The starting design is an antibody Fv directed at a ketosteroid isomerase-like protein from Actinomycetes.

Target sequence: MSSETRTDRFAAALHRMDEGDPAPLLEQFAEGATLQRPEKDASGAAQDPEAFWQQYRDVFSSLSTEFSAVREEGDLGVLEWTSTGTLTTGREVSYAGVSLLEFSGDEVERFATYYDTAAFVSPEA

Starting design: VH: QVQLVQSGAEVKKPGSSVKVSCKASGYTSKFPNISWVRQAPGQGLEWMGRIDTYYNEINYAQKFQGRVTITADKSTSTAYMELSSLRSEDTAVYYCAYEISFVGLEFLLLYWGQGTTVTVSS VL: QSVLTQPPSASGTPGQRVTISCSGSSSNIGSYGVNWYQQLPGTAPKLLIYVNNERPRGVPDRFSGSKSGTSASLAISGLQSEDEADYYCAAAGGNGKYIVFGGGIKLTVL

Modelled complex:
């Protein structure tokens, strides 16, 4: 049985966004969808996909993501990935993470991503 | 590269208000986050507040709560800082700064405006 | 008094290495990256070091930063006359809602 899952389509949309076209990605989110990154402040999950992804994109001058796994069971999608890029400050970064998708029908109602924020913070000298 | 150009110097009387503008250019998509910082003559930098244009969140330093209003007009790519009930100790150079606020890069003030001198005297 | 503590001044001669300190608490430097700003006389501040020890494009490698616990340091090796400026440390504070600055340190190059 061949399948292109909702999670496969989401991964393809992420590549489109990395290439400068976020529209396919933004179209997959349900109204009221929540989006979350690992953050130190008291902020809760975002509810504006365009703001969430634009804030992310604005941190980088270039970015490229590769997926090592794209899995879907029921309404749960899982993306395992590695990203390499250049920050707007000129620093090159490479980091890996896991993203979770919760679907309602064909739409994403929750996106949560988890990665080591140490990729952006230098160790103590 | 983002550039920030501020409005010109102002001379104000005590009790009045001042509204400083900060026009951003060179950004690629959304109007950027802006922090406001002031510097009294011979003194250090003092953070006044910020606007997060991605989530429409505004934070003010406690010292200025109730006197400062920070806004942005995305259609003109301009942020504003208005300080009311001015006193002589509000005489300072007022800076806007392009702020990156992201996990691991919290409150990084990457580019600064040229500064706006506000003089409060009777 | 500023939330982050810096000595008010420092001095050195060309070629010397100088270290500029910044002291905070667990709620700011202990939890968040330290940024450093250089302010040349009569100019706006400029980002010099971010996230403890990273240099933005265009900043010479003779500038370096470090952080240990709740303290941070900026080191300038091969001191030059154009390094005469005010230097400010900064970090997030207030549970990630505020920026806090040091009082600034005036570096004089003799």
């Amino acid at each position: 049985m061949s399948s292109e899952t909702r999670t496969d389509r989401f991964a393809a949309a992420l590549h489109r966004m990395d290439e400068g076209d976020p529209a396919p990605l933004l179209e997959q989110f349900a109204e009221g969808a929540t989006l979350q990154r690992p953050e130190k402040d008291a902020s809760g999950a975002a509810q504006d996909p365009e703001a969430f992804w634009q804030q992310y994109r604005d941190v980088f001058s270039s970015l490229s993501t590769e997926f090592s796994a794209v899995r879907e069971e029921g309404d749960l999608g899982v993306l395992e990935w590695t990203s390499t890029g250049t920050l707007t400050t000129g620093r090159e970064v490479s980091y890996a993470g896991v993203s979770l998708l919760e679907f309602s029908g064909d739409e994403v109602e929750r996106f949560a991503t988890y990665y080591d924020t140490a990729a952006f913070v230098s160790p103590e000298a | 590269q983002v550039q920030l150009v501020q409005s010109g110097a102002e001379v104000k009387k005590p009790g009045s208000s001042v509204k400083v503008s900060c026009k951003a250019s060179g950004y690629t998509s959304k109007f950027p986050n802006i922090s406001w910082v002031r510097q009294a003559p011979g003194q250090g930098l003092e953070w006044m507040g910020r606007i997060d244009t991605y989530y429409n969140e505004i934070n003010y330093a406690q010292k200025f709560q109730g006197r400062v209003t920070i806004t942005a007009d995305k259609s003109t790519s301009t942020a504003y800082m208005e300080l009311s009930s001015l006193r002589s100790e509000d005489t300072a150079v007022y800076y806007c700064a392009y702020e990156i606020s992201f996990v691991g890069l919290e409150f990084l003030l990457l580019y600064w405006g040229q500064g706006t001198t506000v003089t409060v005297s009777s | 008094q500023s939330v982050l503590t810096q000595p008010p001044s420092a001095s050195g001669t060309p070629g010397q290495r100088v270290t500029i300190s910044c002291s905070g608490s667990s709620s700011n430097i202990g939890s968040y990256g330290v940024n450093w700003y250089q302010q040349l006389p009569g100019t706006a501040p400029k980002l010099l070091i971010y996230v403890n020890n990273e240099r933005p494009r265009g900043v010479p490698d003779r500038f370096s930063g470090s952080k240990s616990g709740t303290s941070a340091s900026l080191a300038i090796s091969g001191l030059q006359s154009e390094d005469e400026a005010d230097y400010y440390c900064a970090a997030a504070g207030g549970n990630g809602k505020y920026i806090v600055f040091g009082g600034g340190i005036k570096l004089t190059v003799l």

Binder residues are marked VH or VL, the rest are the target's, and numbering is sequential along each chain. CDR-H1 and CDR-H2 lie along the target helix bearing Q54, Q55 and D58, while CDR-H3 reaches V59 and T117. VL meets loop residues, including T89, R91 and S122.

All structures and outcomes here are computed predictions, not measurements. Each step tries one swap on the working design, the best variant so far.

## Step 1: VH V103L

Problem: In CDR-H3, VH V103 rests against P38, E39, Y115 and T117. VH V103L would impair recognition of the target. True?

Solution: Not true; predicted recognition improves, and the swap is kept. Leucine holds on to Y115 and trades the other contacts for V59, F60 and F120. Its extra reach probably gives it a more hydrophobic seat.

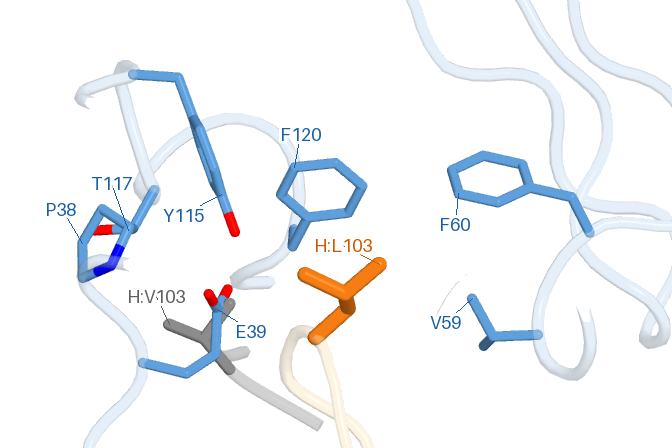
VH V103L, with the old side chain gray, the new one orange, and target residues including V59, F60, Y115 and F120 blue. Each close-up shows one of several predicted models, with close polar atoms joined by dashes; the text follows the consensus of the predictions, so the two can differ.

## Step 2: VH L103I

Problem: VH L103 now sits among V59, F60, Y115 and F120. Does VH L103I weaken or strengthen binding?

Solution: It weakens predicted binding, so leucine stays. Isoleucine touches E39 and T117 instead, as valine does. Both branch close to the backbone, which may keep them from reaching F120.

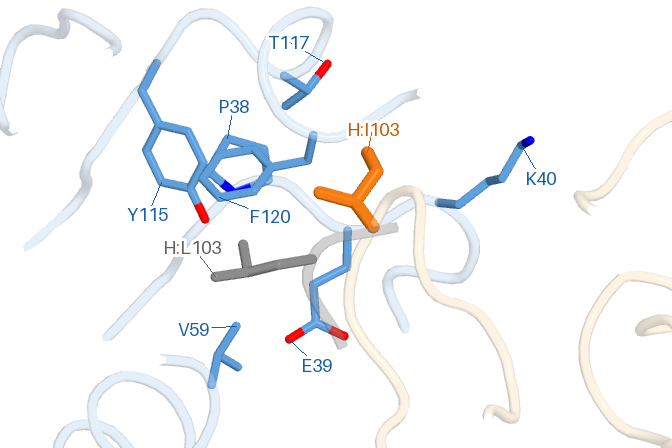
VH L103I with target E39, V59, T117 and F120.

## Step 3: VL R57W

Problem: VL R57 in CDR-L2 lies against G90 and shares a backbone hydrogen bond with T89. Is the VL R57W variant the better binder?

Solution: No, it is predicted to be far worse, and arginine stays. The backbone bond survives, but the G90 contact goes. A rigid indole may fit this loop less well than a flexible, charged chain.

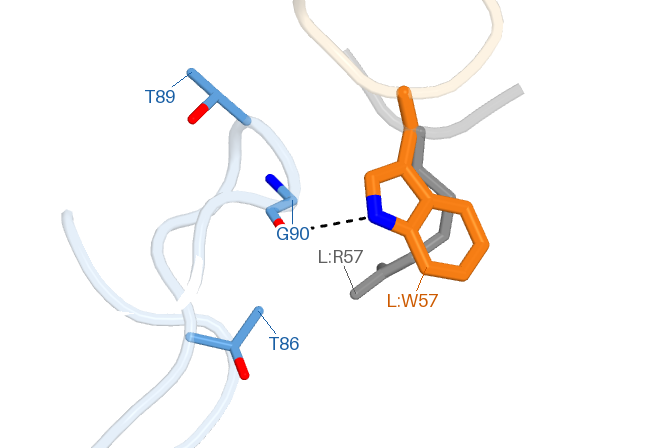
VL R57W with target T86, T89 and G90.

## Step 4: VL R55Y

Problem: VL R55, also in CDR-L2, only grazes T89. Would VL R55Y compromise the binder's hold?

Solution: Yes, the modelled hold loosens, and the swap is dropped. Tyrosine is just as marginal against T89, so the contacts do not explain the loss.

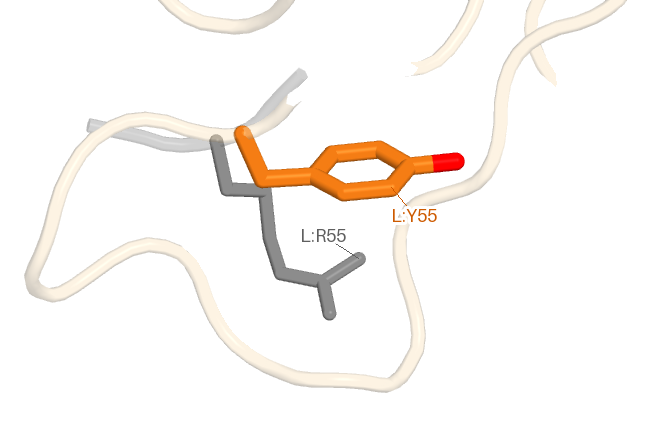
VL R55Y, with no target residue near enough to draw.

## Step 5: VH F102I

Problem: VH F102 in CDR-H3 contacts R37, E39, Q55, Y56 and V59. Is the binder improved by VH F102I?

Solution: It appears so in the prediction, and the swap joins the working design. The pose shifts, and isoleucine settles against L87 and F120. VH S29 gains a hydrogen bond to Q54, while VH F31 leaves the helix. Exchanging partly polar surroundings for hydrophobic ones may account for the gain.

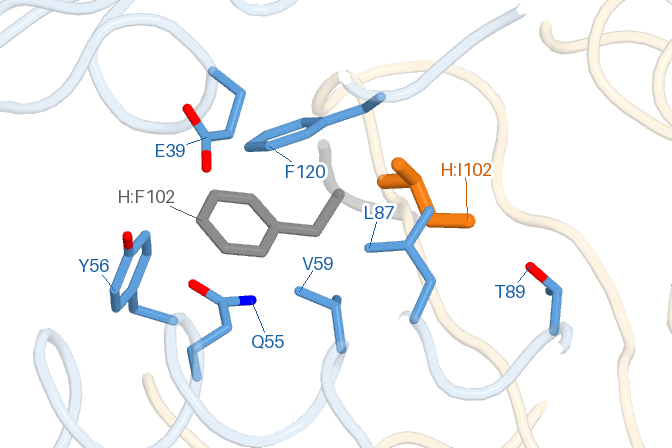
VH F102I with target Y56, V59, L87 and F120.

## Step 6: VH I102N

Problem: VH I102 nestles against L87 and F120. VH I102N would impair recognition. True?

Solution: True, predicted recognition is greatly impaired, and isoleucine stays. Asparagine touches V59 and hydrogen-bonds to R37 and the Q55 backbone. These bonds apparently cannot repay the lost hydrophobic contact, perhaps because polar groups must shed water to form them.

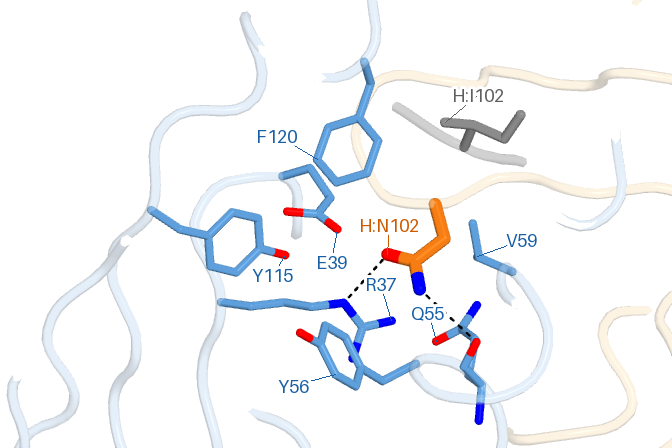
VH I102N with target R37, Q55, V59 and F120.

## Step 7: VH K30Y

Problem: VH K30 in CDR-H1 runs alongside E50 and Q54. Does VH K30Y weaken or strengthen binding?

Solution: It sharply weakens computed binding, so lysine remains. Tyrosine meets A51 and Q54, the pose shifts, and VH I102 loses L87. The ring may unseat the binder, and the swap also removes a positive charge beside acidic E50.

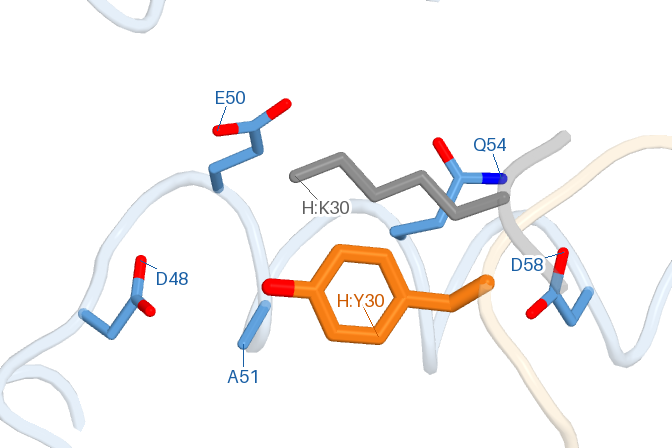
VH K30Y with target E50, A51 and Q54.

## Step 8: VL E54Y

Problem: VL E54 in CDR-L2 forms a salt bridge with R91, touches V121 and S122, and hydrogen-bonds to the side chain and backbone of S122. Is VL E54Y predicted to make a better binder?

Solution: No, a far worse one, and glutamate stays. The variant cannot be placed reliably, so its contacts are unknown. Losing the carboxylate that links R91 and S122 is a likely cause.

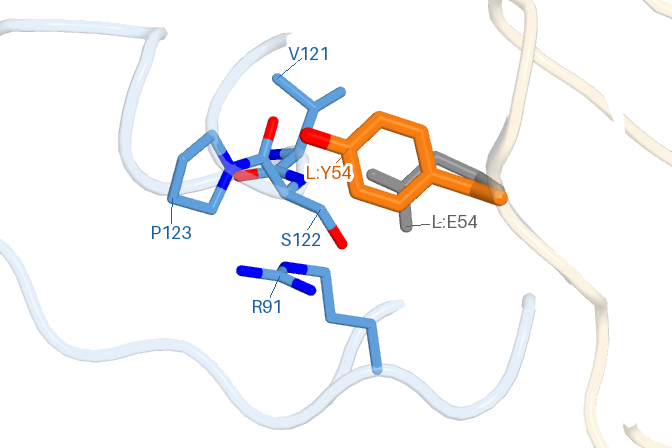
VL E54Y laid onto the working design's pose, with target R91, V121 and S122.

## Step 9: VH I102G

Problem: VH I102 still leans on L87 and F120. Would VH I102G compromise the hold?

Solution: Yes, the expected hold is much weaker, and isoleucine is retained. Glycine merely brushes E39 and V59. With no side chain, it presumably leaves the hydrophobic patch unfilled and makes the loop floppier.

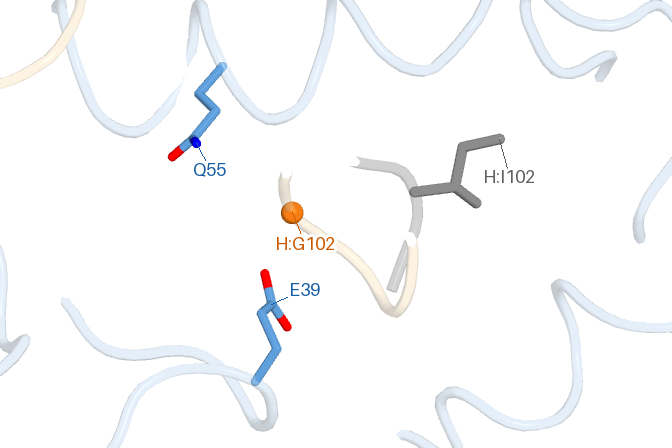
VH I102G, with the old binder laid onto the new pose beside target E39 and Q55.

## Step 10: VH S101V

Problem: VH S101 in CDR-H3 makes only glancing contact with V59. Is the binder improved by VH S101V?

Solution: It appears not; predicted binding worsens greatly, and serine stays. Valine hardly touches V59 either, but neighbouring VH I102 loses both L87 and F120. A branched residue here may bend the loop away from that patch.

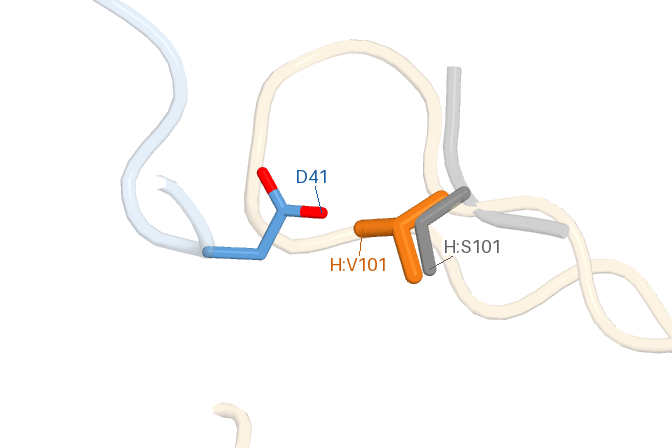
VH S101V with target D41.

## Step 11: VH S29D

Problem: VH S29 in CDR-H1 sits against Q54 and hydrogen-bonds to it. Does VH S29D bring stronger binding than the working design's?

Solution: No, modelled binding falls steeply, and the swap is set aside. No dependable pose emerges. One possibility is that the new negative charge is repelled by nearby D58.

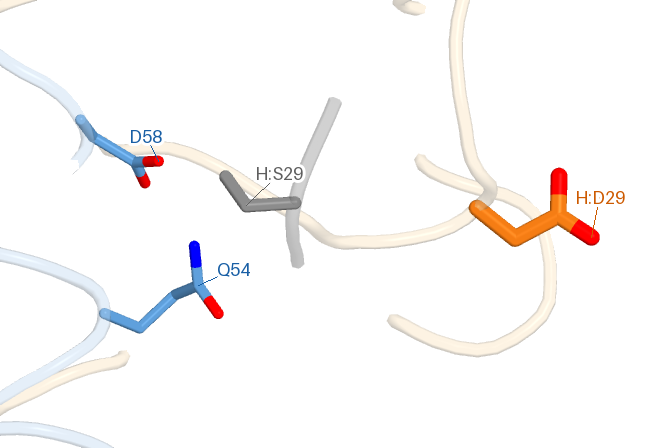
VH S29D laid onto the working design's pose, with target Q54 and D58.

## Step 12: VH Y55E

Problem: VH Y55 in CDR-H2 covers A46 and A51. VH Y55E would impair recognition. True?

Solution: Not true; predicted recognition improves, and the swap is carried forward. Glutamate forms a salt bridge with K40, plausibly worth more than a ring resting on alanines. Contacts along the helix also rearrange: VH F31 returns to E50, A51 and Q54, while VH S29 gives up its hydrogen bond to Q54.

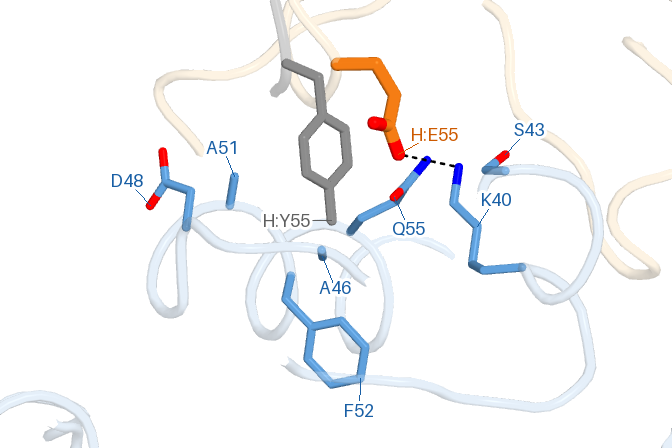
VH Y55E with target K40, A46 and A51.

## Step 13: VL G93D

Problem: VL G93 in CDR-L3 has no lasting contact with the target. Does VL G93D weaken or strengthen binding?

Solution: It greatly weakens predicted binding, so glycine remains. Aspartate finds no stable partner either, yet VH Y27 loses D58 and VH I102 loses L87. The effect seems indirect, perhaps from added bulk or charge disturbing neighbouring loops.

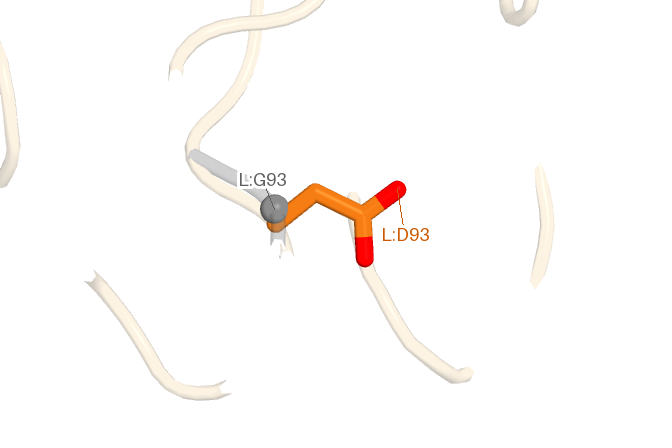
VL G93D, with the old binder laid onto the new pose and no target residue near enough to draw.

## Step 14: VH L103Y

Problem: In the current pose, VH L103 contacts T117, F120 and V121. Is the VH L103Y variant the better binder?

Solution: No, it is predicted to be worse, and leucine stays. Tyrosine keeps T117 and V121 but misses F120, as valine and isoleucine do. Shape therefore seems to matter more here than size.

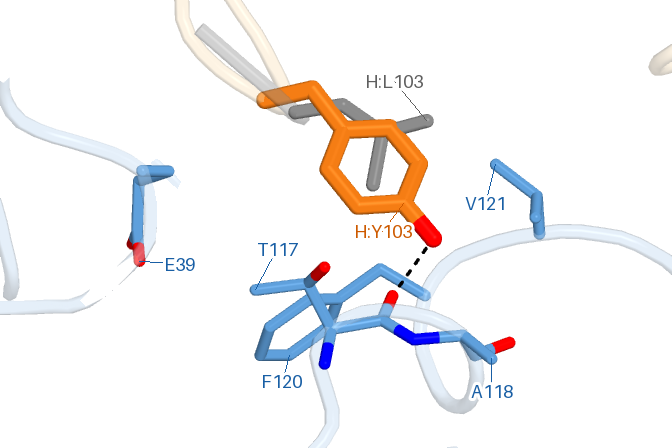
VH L103Y with target T117, F120 and V121.

## Step 15: VH L110H

Problem: VH L110 in CDR-H3 just skims T88 and T89. Would VH L110H compromise the hold?

Solution: Yes, the computed hold weakens, and the swap is dropped. Histidine presses against both threonines and hydrogen-bonds to the T88 backbone, but VH L103 loses F120. That hydrophobic loss may outweigh the new polar contact.

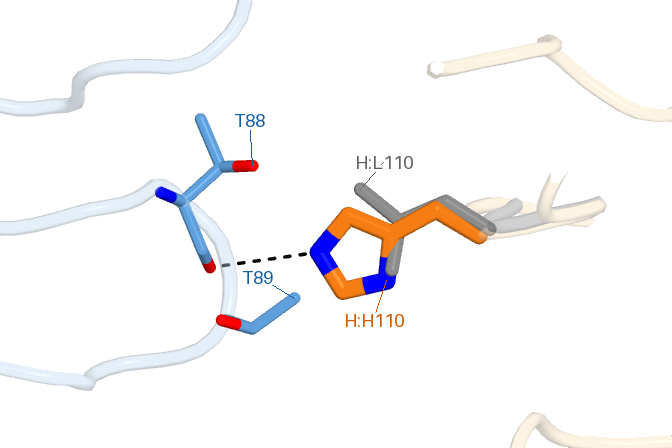
VH L110H with target T88 and T89.

## The final design

The best design combines VH V103L, VH F102I and VH Y55E. It is predicted to bind far better than the start, with a confidently modelled interface.

Final design: VH: QVQLVQSGAEVKKPGSSVKVSCKASGYTSKFPNISWVRQAPGQGLEWMGRIDTYENEINYAQKFQGRVTITADKSTSTAYMELSSLRSEDTAVYYCAYEISILGLEFLLLYWGQGTTVTVSS VL: QSVLTQPPSASGTPGQRVTISCSGSSSNIGSYGVNWYQQLPGTAPKLLIYVNNERPRGVPDRFSGSKSGTSASLAISGLQSEDEADYYCAAAGGNGKYIVFGGGIKLTVL

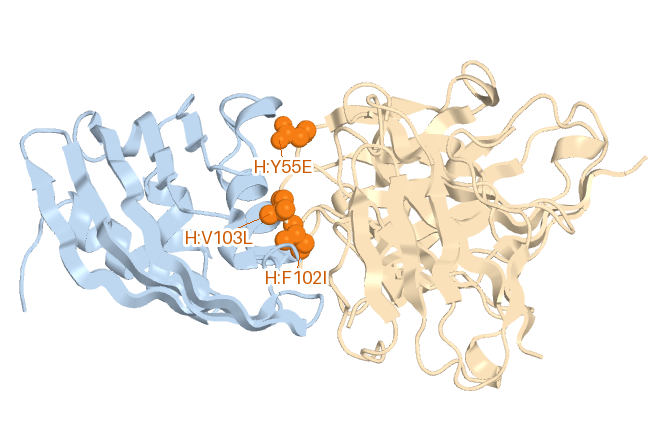
The final complex, with the target pale blue, the binder pale orange, and side chains that differ from the start as orange spheres.

## What this target wants

The predictions favor aliphatic side chains of particular shapes in CDR-H3: VH I102 against L87 and F120, and VH L103 against T117, F120 and V121. Around them, they favor acidic partners for the target's basic loop residues, with VH E55 meeting K40 and VL E54 meeting R91 while also bonding to S122.

Along the helix, the hydroxyl-bearing VH Y27, S29 and Y54 hydrogen-bond to target D58, and VH F31 covers E50, A51 and Q54. VL Y50 and VL R57 hold the loop around T89.

The predictions disfavor aromatic replacements at VH 30 and 103 or VL 54, 55 and 57, and asparagine or glycine at VH 102. They also favor leaving VH S29, VH S101 and VL G93 small and uncharged, even though the last two have little or no contact with the target. New hydrogen bonds appear to be a poor trade when they cost CDR-H3 its seat on L87 or F120.